A mostly helical surface that mixes small alanines and greasy leucines and methionines with charged side chains poses a double problem: a binder has to cover the nonpolar parts closely without burying a charge that has no partner. The surface here belongs to a STAS/SEC14 domain-containing protein from Sphingomonas, and the binder is a nanobody. None of these nanobodies has been made or assayed, so all structures and outcomes are computed predictions.

Target sequence: MSLSDHYTIAFDAPTRTLHIVTNGFWSLPVTTMFSADLLARGAALRLRHGSFCTLADLRQAAIQPTQVIDALAAMMPKALKLTSAPIAAVVGSSLAKLQTERYLSAPNCRTFLDYDAAVAWMRETFAG

Starting nanobody: EVQLVESGGGLVQAGGSLRLSCVASGITLSINGAAWYRQPPGNERDWVATIAGDRTNYADSVKGRFTVSRDNAKNTLYLQMNSLEPEDTATYYCWDASSMIWGQGTLVTVSS

Predicted starting complex, target first:
Amino acid sequence: MSLSDHYTIAFDAPTRTLHIVTNGFWSLPVTTMFSADLLARGAALRLRHGSFCTLADLRQAAIQPTQVIDALAAMMPKALKLTSAPIAAVVGSSLAKLQTERYLSAPNCRTFLDYDAAVAWMRETFAG
Amino acid sequence: EVQLVESGGGLVQAGGSLRLSCVASGITLSINGAAWYRQPPGNERDWVATIAGDRTNYADSVKGRFTVSRDNAKNTLYLQMNSLEPEDTATYYCWDASSMIWGQGTLVTVSS
């Protein structure tokens, strides 16, 4: 199993943006690896850059089983403490939006159906 | 005091081997995720390998060449690096997911 088939996490230094892309249906082992990697990279970015915004492209992710969502919800408070800068998620359907909002629910988080709207919001909020 | 301290880095020729150690103090290394990351010059930290319980996972670029392991009695995480390539040049960091702390890093330089 290749983890890169399920997600990528990459930082764009010029825009100070953490880019996350997720794909397909996740198992708990994949979710555990993602959660650990996200926390590690976020902690490292906080140390090096202070603040950073996040663009999470979830349009190719499946609707996940409940145990995956519960695991993401358990991890997310730690992730949210790493930055107060904008976190924009982009999803492929209204159902995915509802599911995402179960674990990504904080004042600096917003979930979108439209990629360009997500980027615009993120840039506007990070600037001001 | 909670610390992770890496050691074992150095200069090695391409094709060579090194073994890195990460000793934890003040905490027990997490059974749910202890990991190695590396930071190449001018880049961000990239994931290398994770050990969680009996499971190990590796980045595609190191699979088959690197082995992560843990000695619970010594509270130590290891990274055995074989068939080293110049692209493996980086500062290597130990990460503990439970405590969310990083080590200080150990520099590995692979010369051609």

Numbering runs sequentially along each chain and follows no antibody scheme. At the start, the nanobody's CDR3 residues Trp95, Ala97 and Met100 lie against a target patch formed by Ala36, Leu39, Ala40, Ala43, Lys78 and Leu82. Its CDR2 residues Thr50 and Asn57 meet target Met33, while framework residues Glu44 and Asp46 form salt bridges with target Arg48 and Arg41, respectively. Each mutant is built on and compared with the template, the best design so far.

## Asn57Asp

Asn57Asp ranks about level with the template. In CDR2, Asn57 touches target Leu3 and Met33, whereas the similarly sized aspartate keeps only Met33. The amide's contact with Leu3 appears to be worth little.

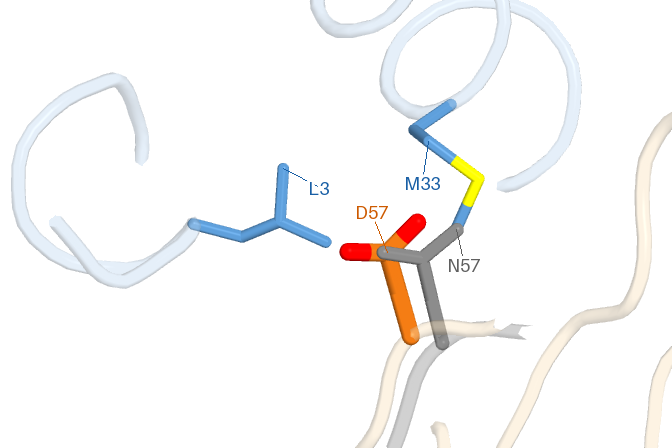
Asn57Asp beside target Leu3 and Met33, with the old side chain in gray, the new one in orange and target residues in blue. Dashes in these pictures mark polar contacts in a single prediction; a bond that most other predictions lack is treated as absent in the text.

## Asn57Ser + Trp95Met

Asn57Ser + Trp95Met ranks far worse, and the mutant cannot be placed reliably on the target. Serine shortens the side chain facing target Leu3 and Met33, and methionine replaces the broad indole covering Leu39, Ala40 and Ala43. Losing that flat surface is a plausible cause, but the two effects cannot be separated.

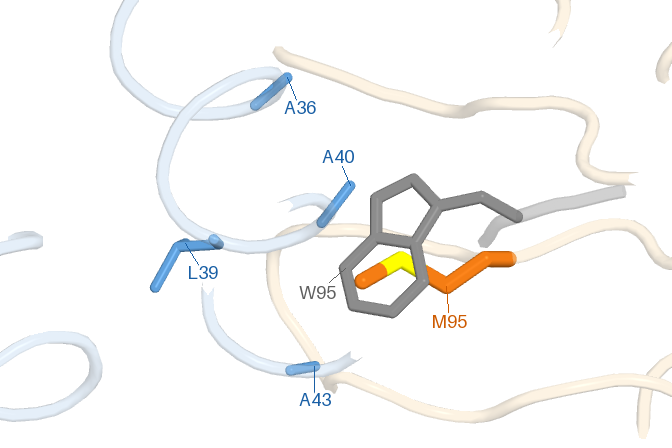
Trp95Met with target Ala36, Leu39, Ala40 and Ala43.

## Met100Asp

With Met100Asp, predicted affinity is far lower and no dependable binding arrangement emerges. Met100 reaches from CDR3 to target Leu39, Lys78 and Leu82. A short carboxylate probably pays heavily for shedding water beside the leucines, and the nearby lysine apparently does not compensate.

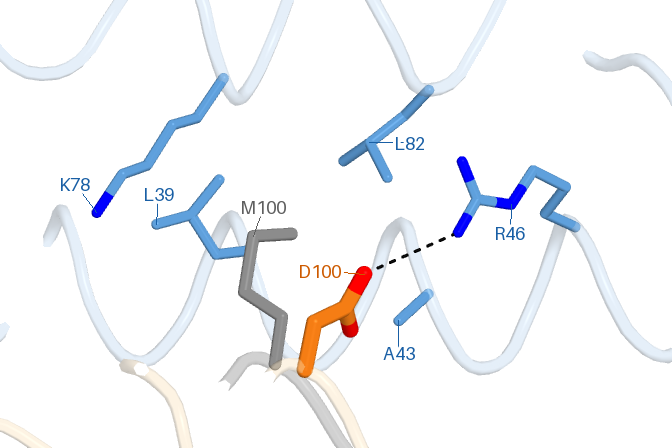
Met100Asp with target Leu39, Ala43, Arg46, Lys78 and Leu82.

## Thr50Lys + Trp95Arg

The Thr50Lys + Trp95Arg mutant is expected to be a far weaker binder, with its position on the target left uncertain. Thr50 had rested against target Met33, and Trp95 against Leu39, Ala40 and Ala43. Both substitutions bring positive charge to nonpolar partners, so either could be responsible.

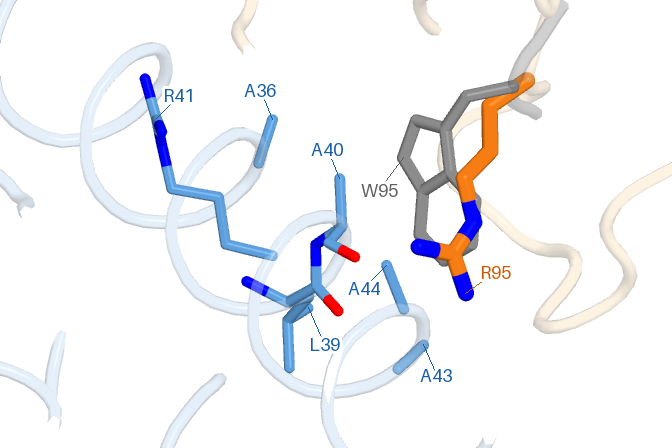
Trp95Arg, laid onto the earlier design's pose, with target Ala36, Leu39, Ala40, Arg41, Ala43 and Ala44.

## Trp95Leu + Met100Gln

Predicted binding is far weaker for Trp95Leu + Met100Gln, again without a trustworthy model of the complex. Leucine is hydrophobic but smaller than the indole, while glutamine has roughly methionine's length but a polar tip. Both original side chains touch target Leu39, so the pair may undermine the same patch from two sides.

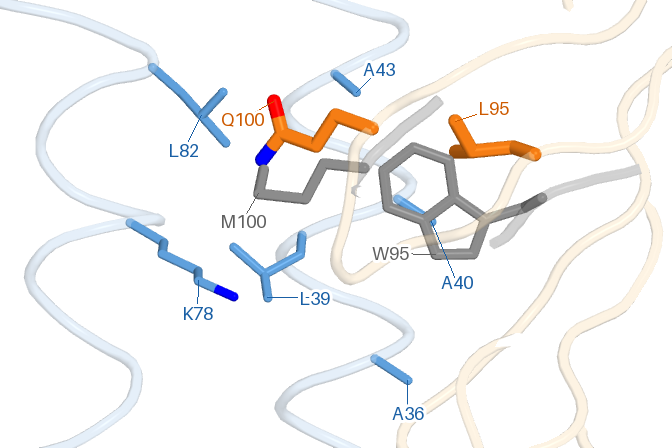
Trp95Leu + Met100Gln with target Ala36, Leu39, Ala40, Ala43, Lys78 and Leu82.

## Trp95Arg + Met100Ile

Trp95Arg + Met100Ile also ranks far worse and yields no reliable placement. Arginine puts a charge where the indole covered target Leu39, Ala40 and Ala43. Isoleucine stays nonpolar but has less reach toward Lys78 and Leu82 than methionine. Whether it would be tolerated alone remains open.

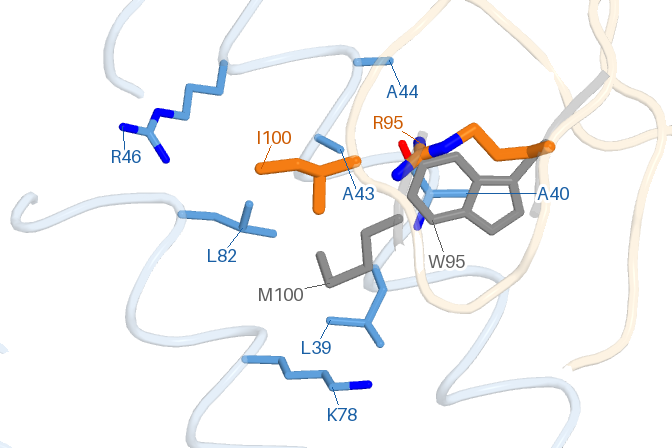
Trp95Arg + Met100Ile, laid onto the earlier design's pose, with target Leu39, Ala40, Ala43, Ala44, Arg46, Lys78 and Leu82.

## Thr50Gly + Ser98Arg

For Thr50Gly + Ser98Arg, predicted affinity is much lower. Glycine gives up the threonine's contact with target Met33, and arginine in CDR3 only grazes target Lys78, as serine did. Hydrogen bonds also disappear between the nanobody's Arg45 backbone and target Arg41, and between its Asp60 and target Ser2. A gap beside Met33, repulsion from Lys78 or both may unsettle the interface.

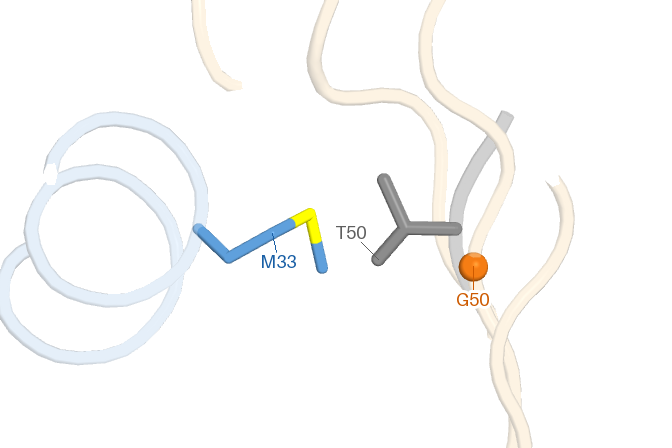
Thr50Gly beside target Met33.

## Asn57Tyr

Asn57Tyr ranks better and becomes the template. Tyrosine meets the same target residues as asparagine, Leu3 and Met33, so the gain probably lies in the quality of the contact. An aromatic ring offers leucine and methionine more nonpolar surface than a small amide can.

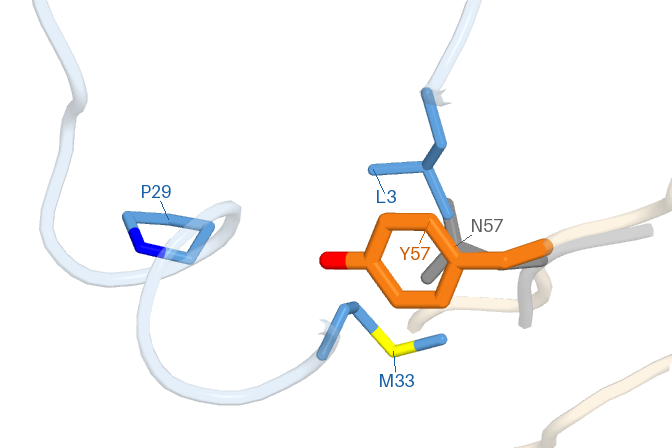
Asn57Tyr with target Leu3, Pro29 and Met33.

## Trp95Phe + Ala97Phe

A far weaker binder is expected from Trp95Phe + Ala97Phe. Phe95 keeps target Leu39 and Ala40 but falls short of Ala43. Phe97 presses against target Ala36, which Ala97 only brushes in this template. The added contact does not rescue the pair, which may suffer from the smaller ring at 95, crowding at 97 or both.

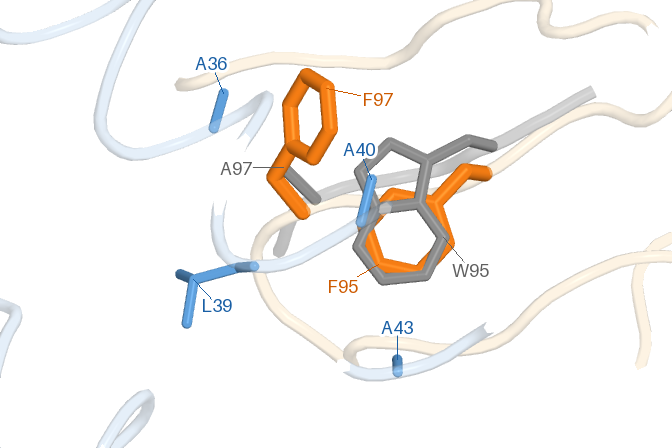
Trp95Phe + Ala97Phe with target Ala36, Leu39, Ala40 and Ala43.

## Ala97Leu

Ala97Leu leaves predicted binding essentially unchanged and is not carried forward. Leucine turns a glancing contact with target Ala36 into a firm one and also reaches Leu39. There is evidently room for it, though the contacts do not explain why the extra coverage earns nothing.

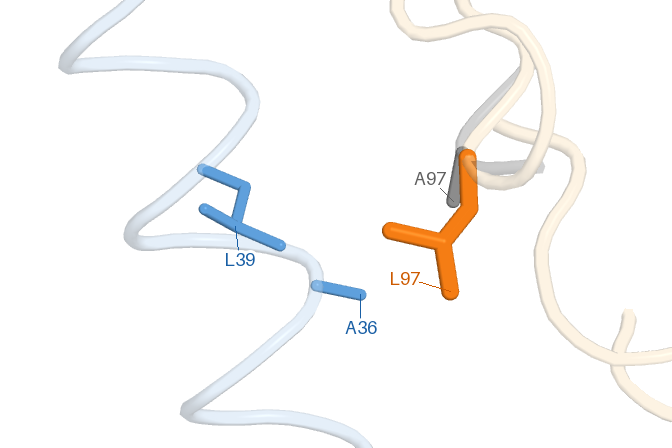
Ala97Leu with target Ala36 and Leu39.

## Tyr57His

Tyr57His ranks far worse. Histidine retains target Leu3 and Met33 and adds a hydrogen bond to target Asp37, but the nanobody shifts. Its Tyr37 leaves Asp37 to hydrogen-bond with the backbone of target Ala40 and Arg41 and to touch Ala44. Its Asn43 loses a backbone hydrogen bond to target Arg48, and its Glu44 loses contact with target Phe11. The new bond seems to come at the expense of a better framework fit.

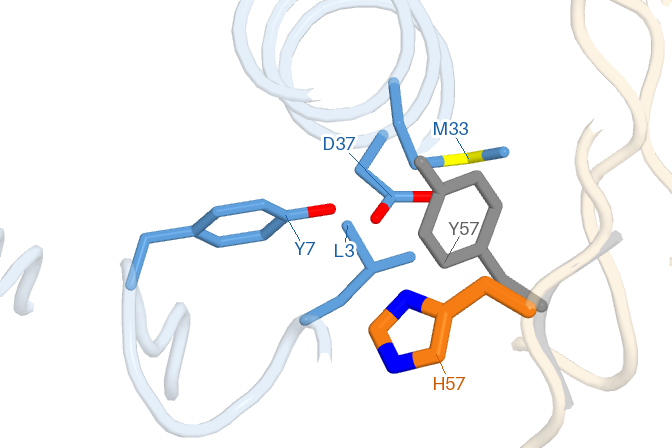
Tyr57His, with the old binder laid onto the new pose, beside target Leu3, Tyr7, Met33 and Asp37.

## Trp95Ile

Predicted affinity is far lower with Trp95Ile. Isoleucine keeps target Ala40 but loses Leu39 and Ala43, and new contacts of nanobody Tyr57 with target Met1 and Ala97 with target Ala36 do not make up for it. This substitution isolates position 95 and suggests that hydrophobicity is insufficient without the indole's breadth, in line with every earlier mutant lacking Trp95.

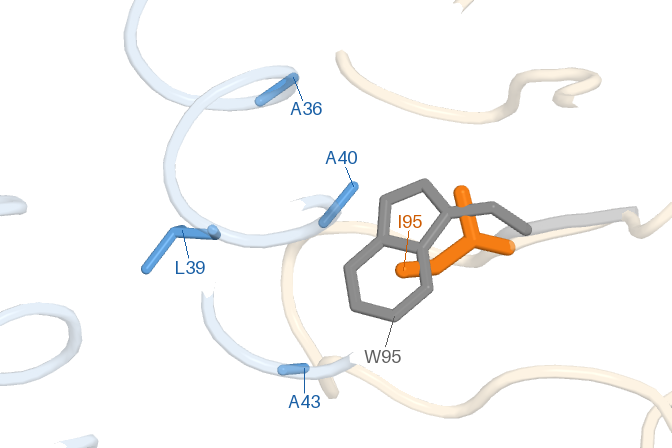
Trp95Ile with target Ala36, Leu39, Ala40 and Ala43.

## Asn32Tyr + Ala97Thr

Asn32Tyr + Ala97Thr is expected to be a stronger binder, and both substitutions join the template. In CDR1, Tyr32 only skims target Thr32, as asparagine did, while Thr97 settles against target Ala36. That closer fit may help, but Leu97 also reached Ala36 without benefit. Neither substitution can be credited separately.

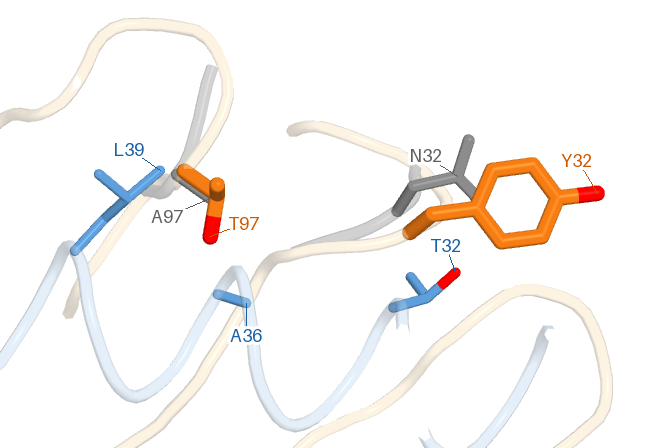
Asn32Tyr + Ala97Thr with target Thr32, Ala36 and Leu39.

## Thr50Gln

Thr50Gln ranks about the same, so threonine stays. Glutamine preserves the contact with target Met33, although the nanobody's Tyr57 loses touch with target Leu3. Position 50 appears to have room for a longer neutral side chain.

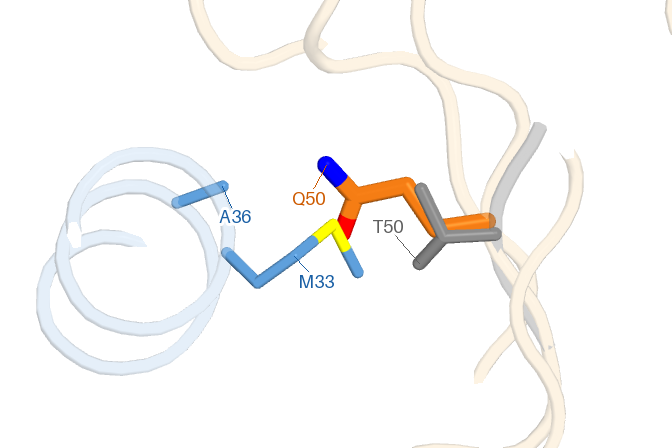
Thr50Gln with target Met33 and Ala36.

## Tyr57Ser

With Tyr57Ser, predicted binding is weaker. Serine still touches target Met33 but no longer reaches Leu3. Since Thr50Gln lost the same Leu3 contact without a clear cost, the penalty more likely reflects removal of the ring's whole surface.

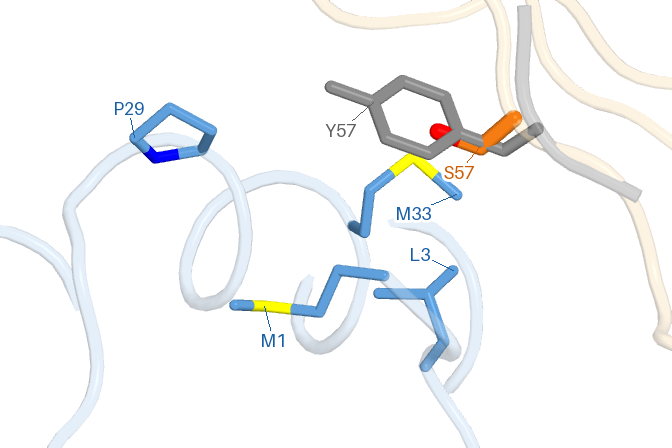
Tyr57Ser with target Met1, Leu3, Pro29 and Met33.

## Tyr57Asp

Tyr57Asp ranks worse, losing target Leu3 and keeping only a marginal contact with Met33. Aspartate was level with asparagine earlier, but it now faces a template carrying tyrosine. Both results fit a position where small polar side chains contribute little.

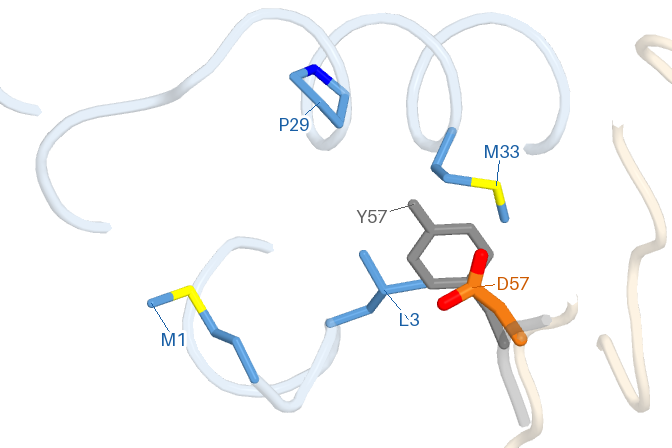
Tyr57Asp with target Met1, Leu3, Pro29 and Met33.

## The resulting design and the site

The best design carries Asn32Tyr + Asn57Tyr + Ala97Thr. It ranks far better than the starting nanobody, and its interface is modelled with confidence.

Final nanobody: EVQLVESGGGLVQAGGSLRLSCVASGITLSIYGAAWYRQPPGNERDWVATIAGDRTYYADSVKGRFTVSRDNAKNTLYLQMNSLEPEDTATYYCWDTSSMIWGQGTLVTVSS

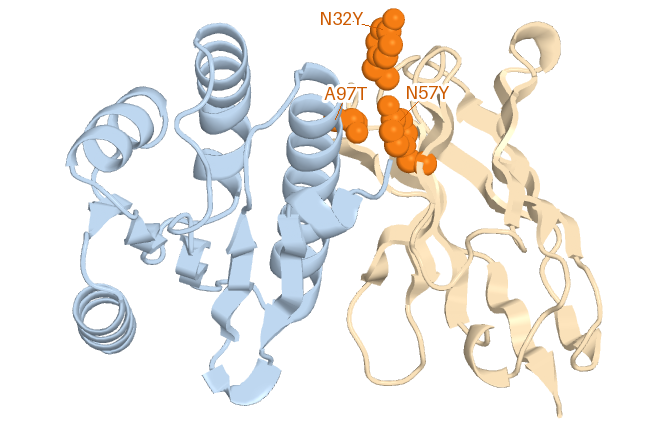
The whole final complex, with the target in pale blue, the nanobody in pale orange and side chains that differ from the start as orange spheres.

The predictions favor broad nonpolar coverage of the target's helical patch. That means tryptophan at nanobody position 95 over target Leu39, Ala40 and Ala43, and methionine at 100 reaching Leu39, Lys78 and Leu82. Beside target Leu3 and Met33, they favor tyrosine at 57 and accept threonine or glutamine at 50. Tyr32 and Thr97 are supported only as a pair.

The framework supplies the rest of the modelled interface, though it was never varied. Nanobody Trp47 covers target Leu3 and Met33, and Trp102 covers Ala40 and Ala44. Nanobody Glu44 and Asp46 pair with target Arg48 and Arg41, Tyr37 hydrogen-bonds to target Asp37, and Asp60 now bonds to target Ser4 instead of Ser2. The Asn43 and Arg45 backbones add hydrogen bonds to the same target arginines.

The predictions argue against shrinking Trp95, placing aspartate at 100, or trading Tyr57 for serine, aspartate or especially histidine. Glycine or lysine at 50, arginine at 95 or 98, phenylalanine at 97 and glutamine or isoleucine at 100 also call for caution, although each appears only alongside another substitution.